Tuning a minibinder against LSm6

The target is the eukaryotic U6 snRNA-associated Sm-like protein LSm6.

Target sequence: MSSAPPSRKEALTSFIQQIHGRPVVVKLNSGVDYRGVLACLDGYMNIALEQTEEYVNGQLKNKYGDAFIRGNNVLYISTQKRKL

Starting binder sequence: SSSYRYVELNYVIIESEDGSRLYLFLIADENGEDMVIFIAKTEEKAEELEKKFEELEEEGKSLDDYIEEFYDILQ

Predicted starting complex, target first:
Amino acid sequence: MSSAPPSRKEALTSFIQQIHGRPVVVKLNSGVDYRGVLACLDGYMNIALEQTEEYVNGQLKNKYGDAFIRGNNVLYISTQKRKL
Amino acid sequence: SSSYRYVELNYVIIESEDGSRLYLFLIADENGEDMVIFIAKTEEKAEELEKKFEELEEEGKSLDDYIEEFYDILQ
């Protein structure tokens, strides 16, 4: 079978498994950030967050309970807690 | 110092049932404790990120530098 070092796909899969239930920051195409606890991430990069906060230009604009973010709007997902 | 990509891309392609593709870059800090997944929606953007990835790796740039540079390409 494989004789090479672990692939990027294996690293990505492991990361995705590790971050469920953890705080993440989701950056959108619009520049808006959502911070919340990752509840679900699918193959389209659709994201369900809990205890969600919306930030615009580093300013907290709204707090939500559950939020759903369509994957086509997502630029990145970060575990780094200060990416606002 | 940057000869590590001889057999694979620095991103993963995810293809949906409708044929659409996402190009995912996983970048971690030096300790591996903080990580970011960047999502390019086109092959052109993915290729731009690949070039930038190689530049930043050669220069030893931080995760914050990746976020800044990749964001500029992706927006």
């Amino acid at each position: 079978m494989s004789s090479a070092p672990p692939s990027r796909k294996e690293a990505l899969t492991s990361f995705i498994q590790q971050i469920h239930g953890r705080p993440v920051v989701v950056k959108l195409n619009s520049g808006v950030d959502y911070r919340g606890v990752l509840a679900c991430l699918d193959g389209y990069m659709n994201i369900a967050l809990e205890q969600t906060e919306e930030y615009v230009n580093g300013q907290l604009k709204n707090k939500y309970g559950d939020a759903f973010i369509r994957g086509n709007n997502v630029l990145y997902i970060s575990t780094q807690k200060r990416k606002l | 110092s940057s000869s590590y990509r001889y057999v694979e891309l620095n991103y993963v392609i995810i293809e949906s049932e409708d044929g659409s593709r996402l190009y995912l870059f996983l970048i971690a800090d030096e300790n591996g404790e903080d990580m970011v997944i960047f999502i390019a929606k086109t092959e052109e953007k993915a290729e731009e990120l690949e070039k930038k990835f190689e530049e930043l790796e050669e220069e030893g740039k931080s995760l914050d530098d990746y976020i800044e540079e990749f964001y500029d390409i992706l927006q």

All structures and outcomes here are computed, with each effect judged by how a structure prediction model scores the interface and nothing measured in a lab.

1. Problem: What do D34L, in a binder loop, and D64E, in its second helix, do to the starting design? Solution: The variant ranks lower. Binder Asp34 originally rests against target Gln80, and Asp64 hydrogen-bonds to it. Leu34 only grazes target Ser78 and Thr79, while Glu64 finds no steady partner. Losing the hold on Gln80 may explain the drop, though either mutation could be responsible.

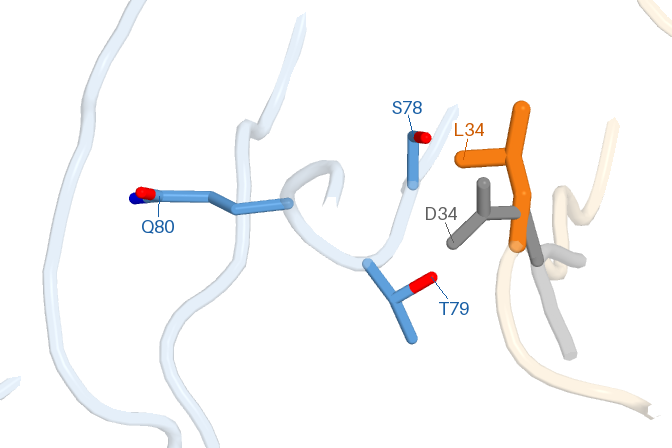
D34L beside target Ser78, Thr79 and Gln80, with the old side chain in gray, the new one in orange and target residues in blue. Only one of the repeated predictions is pictured each time, with dashes for its possible hydrogen bonds; the text goes by what most predictions agree on, which may be fewer bonds.

2. Problem: How does the binder fare with S16R in its first strand and L63N in its second helix? Solution: Predicted binding is weaker than for the start. Ser16 lies against target Tyr44, whereas the much longer Arg16 hydrogen-bonds to target Asn72. Position 63 loses its faint touch on target Gln80, and other contacts with Gln80 and Tyr76 disappear, suggesting a wider disturbance.

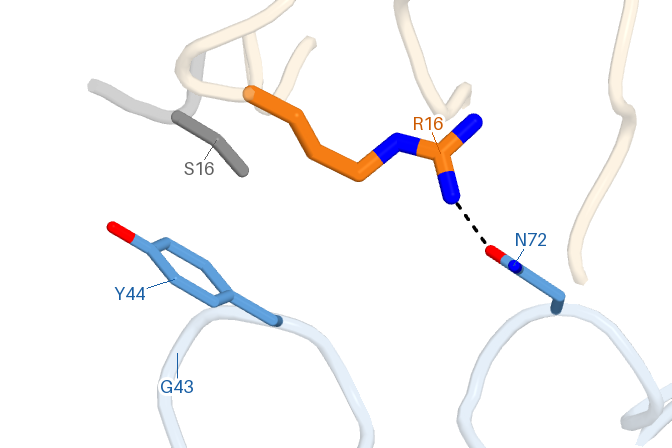
S16R with target Gly43, Tyr44 and Asn72.

3. Problem: What happens when N10Y puts an aromatic ring in a binder loop? Solution: The predicted effect is negative. Asn10 brushes target Arg8, while Tyr10 has no lasting contact. Binder Lys41 gains a hydrogen bond to the backbone of target Asn72, so the contacts do not readily explain the decline.

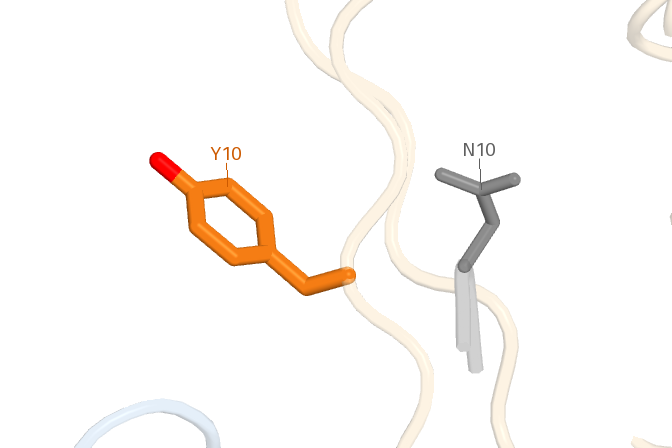
N10Y, with the old binder laid onto the new pose and no target residue near enough to draw.

4. Problem: Does K41I, which removes a charge from a binder loop, matter? Solution: The ranking is about the same, and the start remains the running best. Lys41 touches target Asn72 and hydrogen-bonds to the backbone of target Val74. Ile41 does neither, so these contacts seem dispensable, or are perhaps offset by a new hydrogen bond between binder Asp34 and target Thr79.

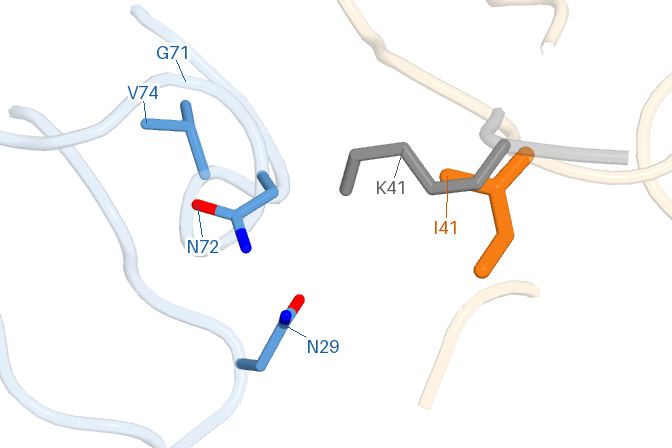
K41I with target Asn29, Gly71, Asn72 and Val74.

5. Problem: What follows from I37R and F38Y, neighbours in the binder's third strand? Solution: The variant ranks far lower. In the start, Ile37 meets target Leu12 and Phe15 and pairs its backbone with target Ile77, while Phe38 leans on target Tyr76. The variant cannot be placed reliably, so its contacts are unknown. Forcing charged arginine into a greasy patch is a plausible cause, but the mutations are not separated.

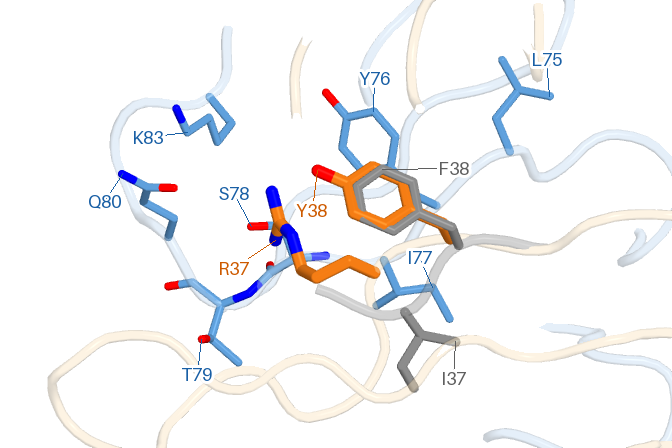
I37R and F38Y, with the variant laid onto the earlier design's pose, beside target Leu75 through Gln80 and Lys83.

6. Problem: What comes of shortening two binder side chains, with E8D in a loop and I67V in the second helix? Solution: Predicted affinity is essentially unchanged, and neither mutation is kept. Position 8 has no stable target contact in either form. Val67 still reaches target Tyr76 as isoleucine does, so the smaller hydrophobic group appears sufficient.

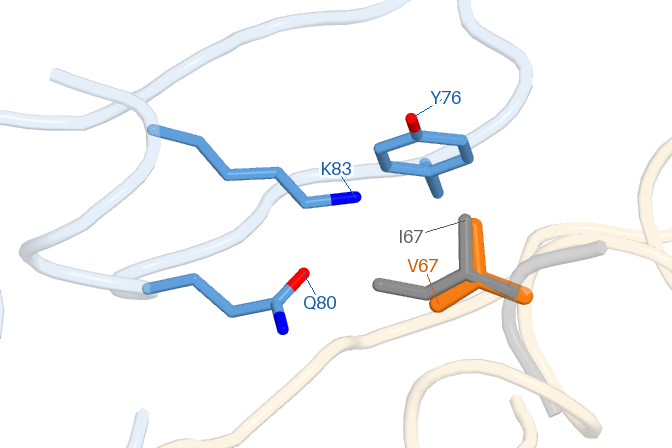
I67V with target Tyr76, Gln80 and Lys83.

7. Problem: How does the binder's first strand respond to the acidic mutation V12D? Solution: Predicted affinity increases, making this the running best. Val12 sits against target Arg8, Lys9 and Leu12, while Asp12 only skims Lys9. Elsewhere, binder Tyr11 now meets Arg8, and binder Glu17 touches target Tyr44 and hydrogen-bonds to target Asn46. An acid may suit this basic stretch of helix, though the benefit could also come from those shifted contacts.

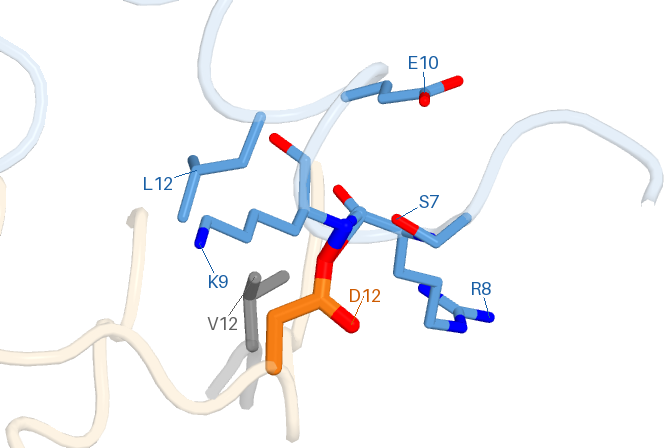
V12D with target Ser7, Arg8, Lys9, Glu10 and Leu12.

8. Problem: What is the effect of adding L22Y in the second strand and I37L in the third? Solution: The variant is superior by the score, and both mutations carry forward. Leu22 has only glancing contact with target Tyr44 and Met45, whereas the larger Tyr22 settles against target Met45 and Gly71 and hydrogen-bonds to the Asn72 backbone. Leu37 keeps the backbone pairing with target Ile77 and regains contact with target Phe15. Either may improve the fit, even as binder Lys41 loses a hydrogen bond to target Asn29.

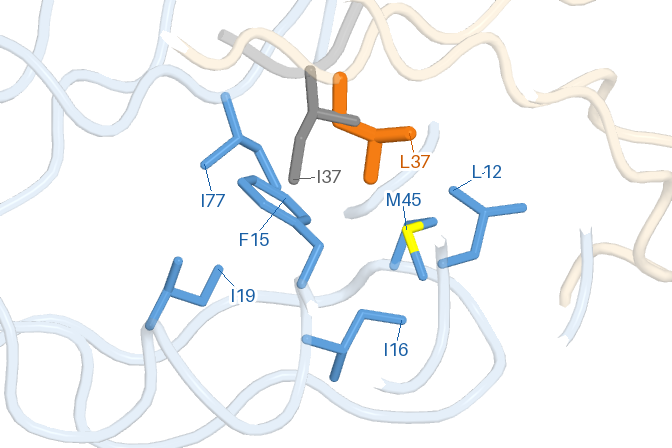
I37L among target Leu12, Phe15, Ile16, Ile19, Met45 and Ile77.

9. Problem: Does lengthening the first-strand acid with D12E make a difference? Solution: The predicted effect is neutral, so Asp12 stays. In the running best, Asp12 forms a salt bridge with target Lys9 and touches target Leu12. Glu12 contacts both without the bridge, suggesting that this particular charge pairing is not essential.

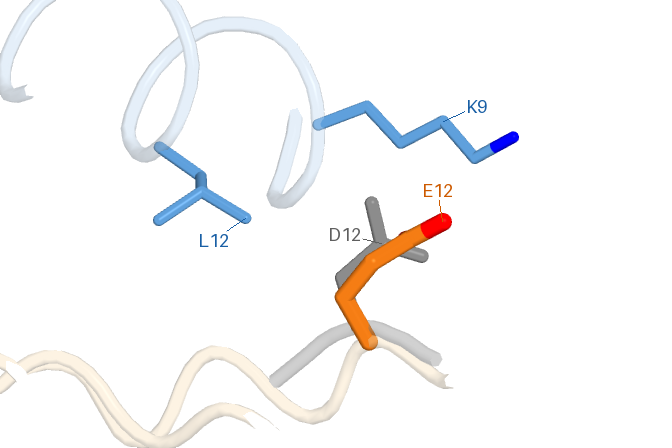
D12E with target Lys9 and Leu12.

10. Problem: Where do I39M in the third strand and D64Q in the second helix leave the design? Solution: Predicted binding is much weaker. Branched Ile39 contacts target Met45 and Val74, while Met39 loses Val74 despite retaining the backbone bond to target Leu75. Position 64 merely brushes target Arg82 before and after. Binder Ile14 and Glu17 also part from target Met45 and Tyr44, respectively. A poorer fit around position 39 is plausible, but that mutation is not tested alone.

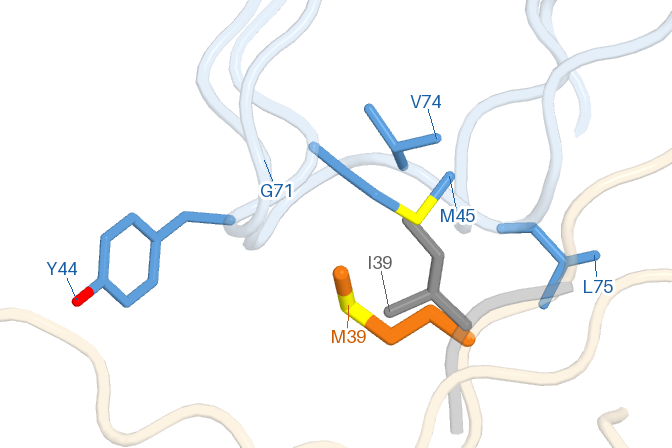
I39M with target Tyr44, Met45, Gly71, Val74 and Leu75.

11. Problem: What happens when Y22F takes the hydroxyl off the second-strand tyrosine? Solution: The variant ranks about level with the running best, which keeps Tyr22. Phe22 gives up the hydrogen bond to the target Asn72 backbone but lies against target Met45, Gly71 and Asn72. The ring therefore seems to matter more than its hydroxyl.

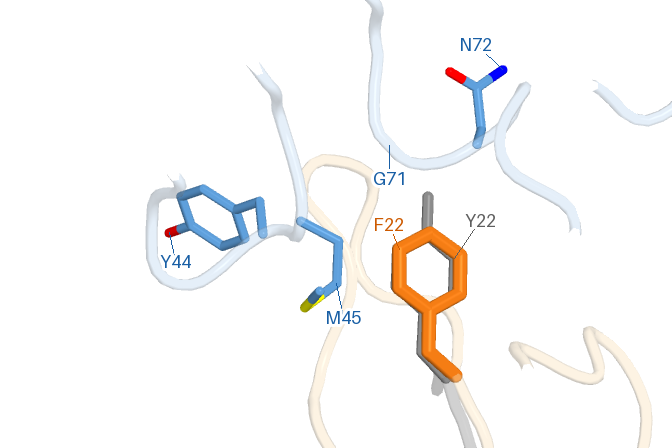
Y22F with target Tyr44, Met45, Gly71 and Asn72.

12. Problem: How does D12E fare alongside F70S in the second helix? Solution: The pair ranks higher and joins the running best. Glu12 touches target Lys9 without Asp12's salt bridge or its contact with target Leu12, and neither Phe70 nor Ser70 steadily engages the target. Binder Lys41 gains a hydrogen bond to the target Gly71 backbone, and binder Tyr71 reaches target Gly31. Since D12E alone is neutral, F70S or the combination probably helps indirectly.

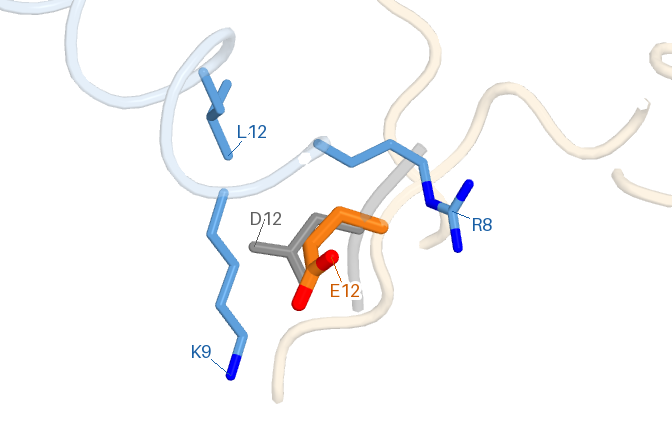
D12E with target Arg8, Lys9 and Leu12.

13. Problem: What do M35N in the third strand and I67Y in the second helix bring? Solution: Predicted affinity decreases. Asn35 preserves methionine's contact with target Phe15 and its backbone bonding to target Thr79. Tyr67 keeps target Tyr76, reaches Lys83 and hydrogen-bonds to Ser78 and Gln80. However, binder Leu24 loses target Met45, and binder Asp64 loses Gln80. Those losses, or a polar amide beside Phe15, may outweigh the additions.

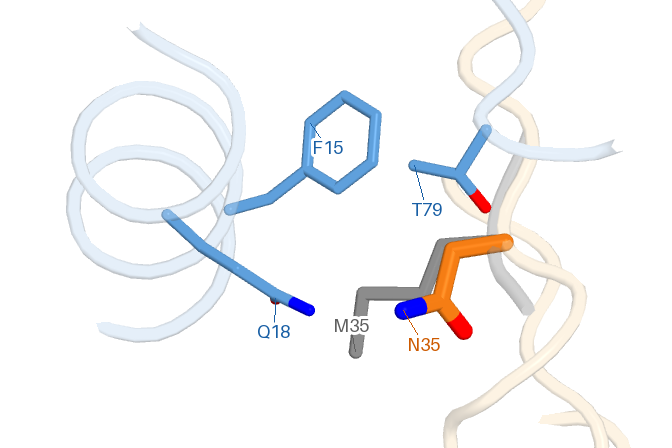
M35N with target Phe15, Gln18 and Thr79.

14. Problem: What results from pairing the loop mutation D34L with V36A in the third strand? Solution: The predicted effect is strongly negative. Position 34 leaves target Gln80 for Ser14, Phe15 and Gln18. Ala36 keeps valine's contact with target Ser78 but not with Tyr76, and binder Met35 loses Phe15. Together the mutations appear to loosen the strand's side-chain packing.

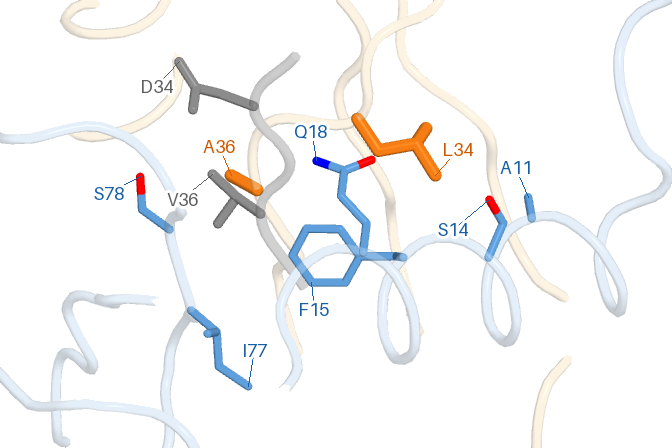
D34L and V36A, with the old binder laid onto the new pose, near target Ser14, Phe15, Gln18 and Ser78.

15. Problem: What about D34L with S16P in the first strand? Solution: This variant is far inferior by the score. Position 34 again trades target Gln80 for Ser14, Phe15 and Gln18. Pro16, like serine, hardly meets target Tyr44, but neighbouring Glu17 loses both Tyr44 and its salt bridge with target Arg70. Proline lacks a backbone hydrogen-bond donor and may distort the strand, although D34L could share the blame.

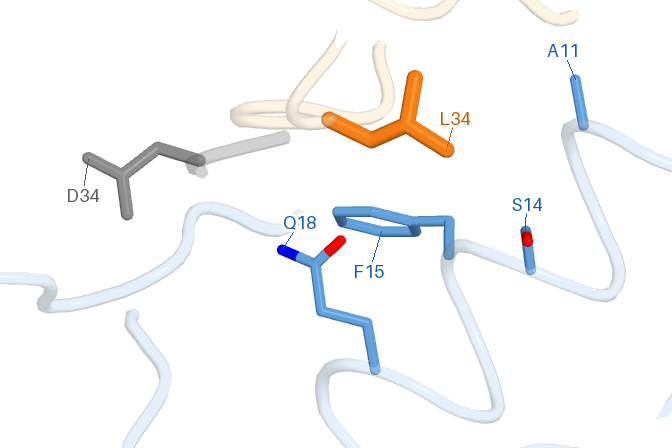
D34L, with the old binder laid onto the new pose, near target Ala11, Ser14, Phe15 and Gln18.

16. Problem: How does the third strand take F38Q, which swaps a ring for an amide? Solution: It ranks lower than the running best. Phe38 rests on target Tyr76, whereas Gln38 hydrogen-bonds to the target Leu75 backbone. Binder Leu24, Lys41 and Asp64 also lose contacts. The new polar bond apparently cannot replace aromatic packing.

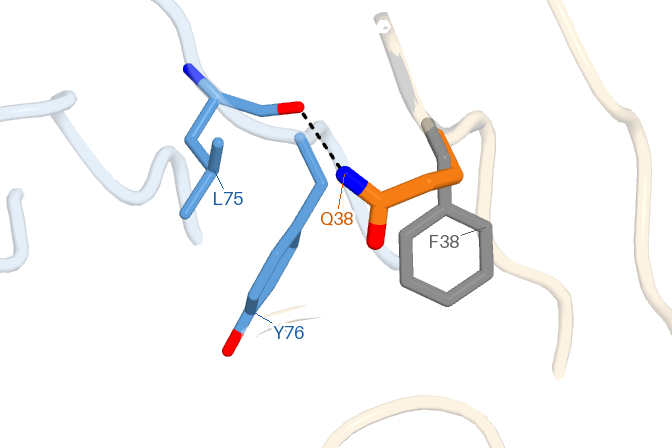
F38Q with target Leu75 and Tyr76.

17. Problem: What does Y22K do by placing a positive charge in the second strand? Solution: Predicted binding is weaker. Lys22 touches and hydrogen-bonds to target Asn72, but lacks tyrosine's contacts with target Met45 and Gly71. Given that phenylalanine is tolerated, this site seems to value a broad nonpolar face over a hydrogen bond.

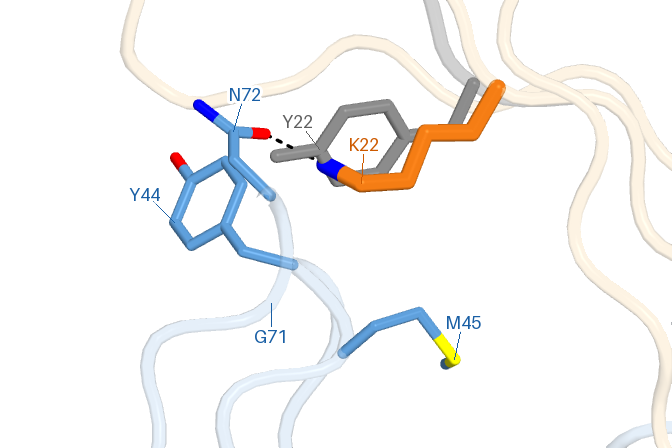
Y22K with target Tyr44, Met45, Gly71 and Asn72.

The best design overall is variant 12, which carries V12E, L22Y, I37L and F70S relative to the start. It ranks far higher than the start, and its interface is predicted with confidence.

Final binder sequence: SSSYRYVELNYEIIESEDGSRYYLFLIADENGEDMVLFIAKTEEKAEELEKKFEELEEEGKSLDDYIEESYDILQ

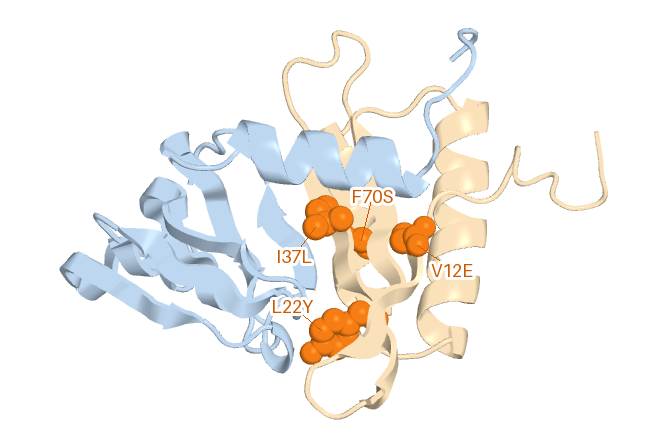
The whole final complex, with the target in pale blue, the binder in pale orange and side chains that differ from the start as orange spheres.

Against LSm6, the predictions favor a binder strand whose positions 35, 37 and 39 pair their backbones with target Thr79, Ile77 and Leu75. Its side chains are best kept hydrophobic: Met35 and Leu37 at target Phe15, Ile39 at target Met45 and Val74, and Val36 and aromatic Phe38 at target Tyr76, supported by isoleucine or valine at binder position 67.

Around that strand, the predictions favor an aromatic ring at binder position 22, against target Met45 and Gly71, and either acid at position 12, near target Lys9. The best design also keeps Asp34 and Asp64 beside target Gln80, and Glu17 paired with target Arg70.

The predictions argue against lysine at binder position 22, glutamine at 38 and tyrosine at 10. Evidence from paired mutations also cautions, less directly, against proline or arginine at 16, leucine at 34, asparagine at 35, alanine at 36, arginine at 37 and methionine at 39. Extra hydrogen bonds are generally not expected to make up for lost hydrophobic packing.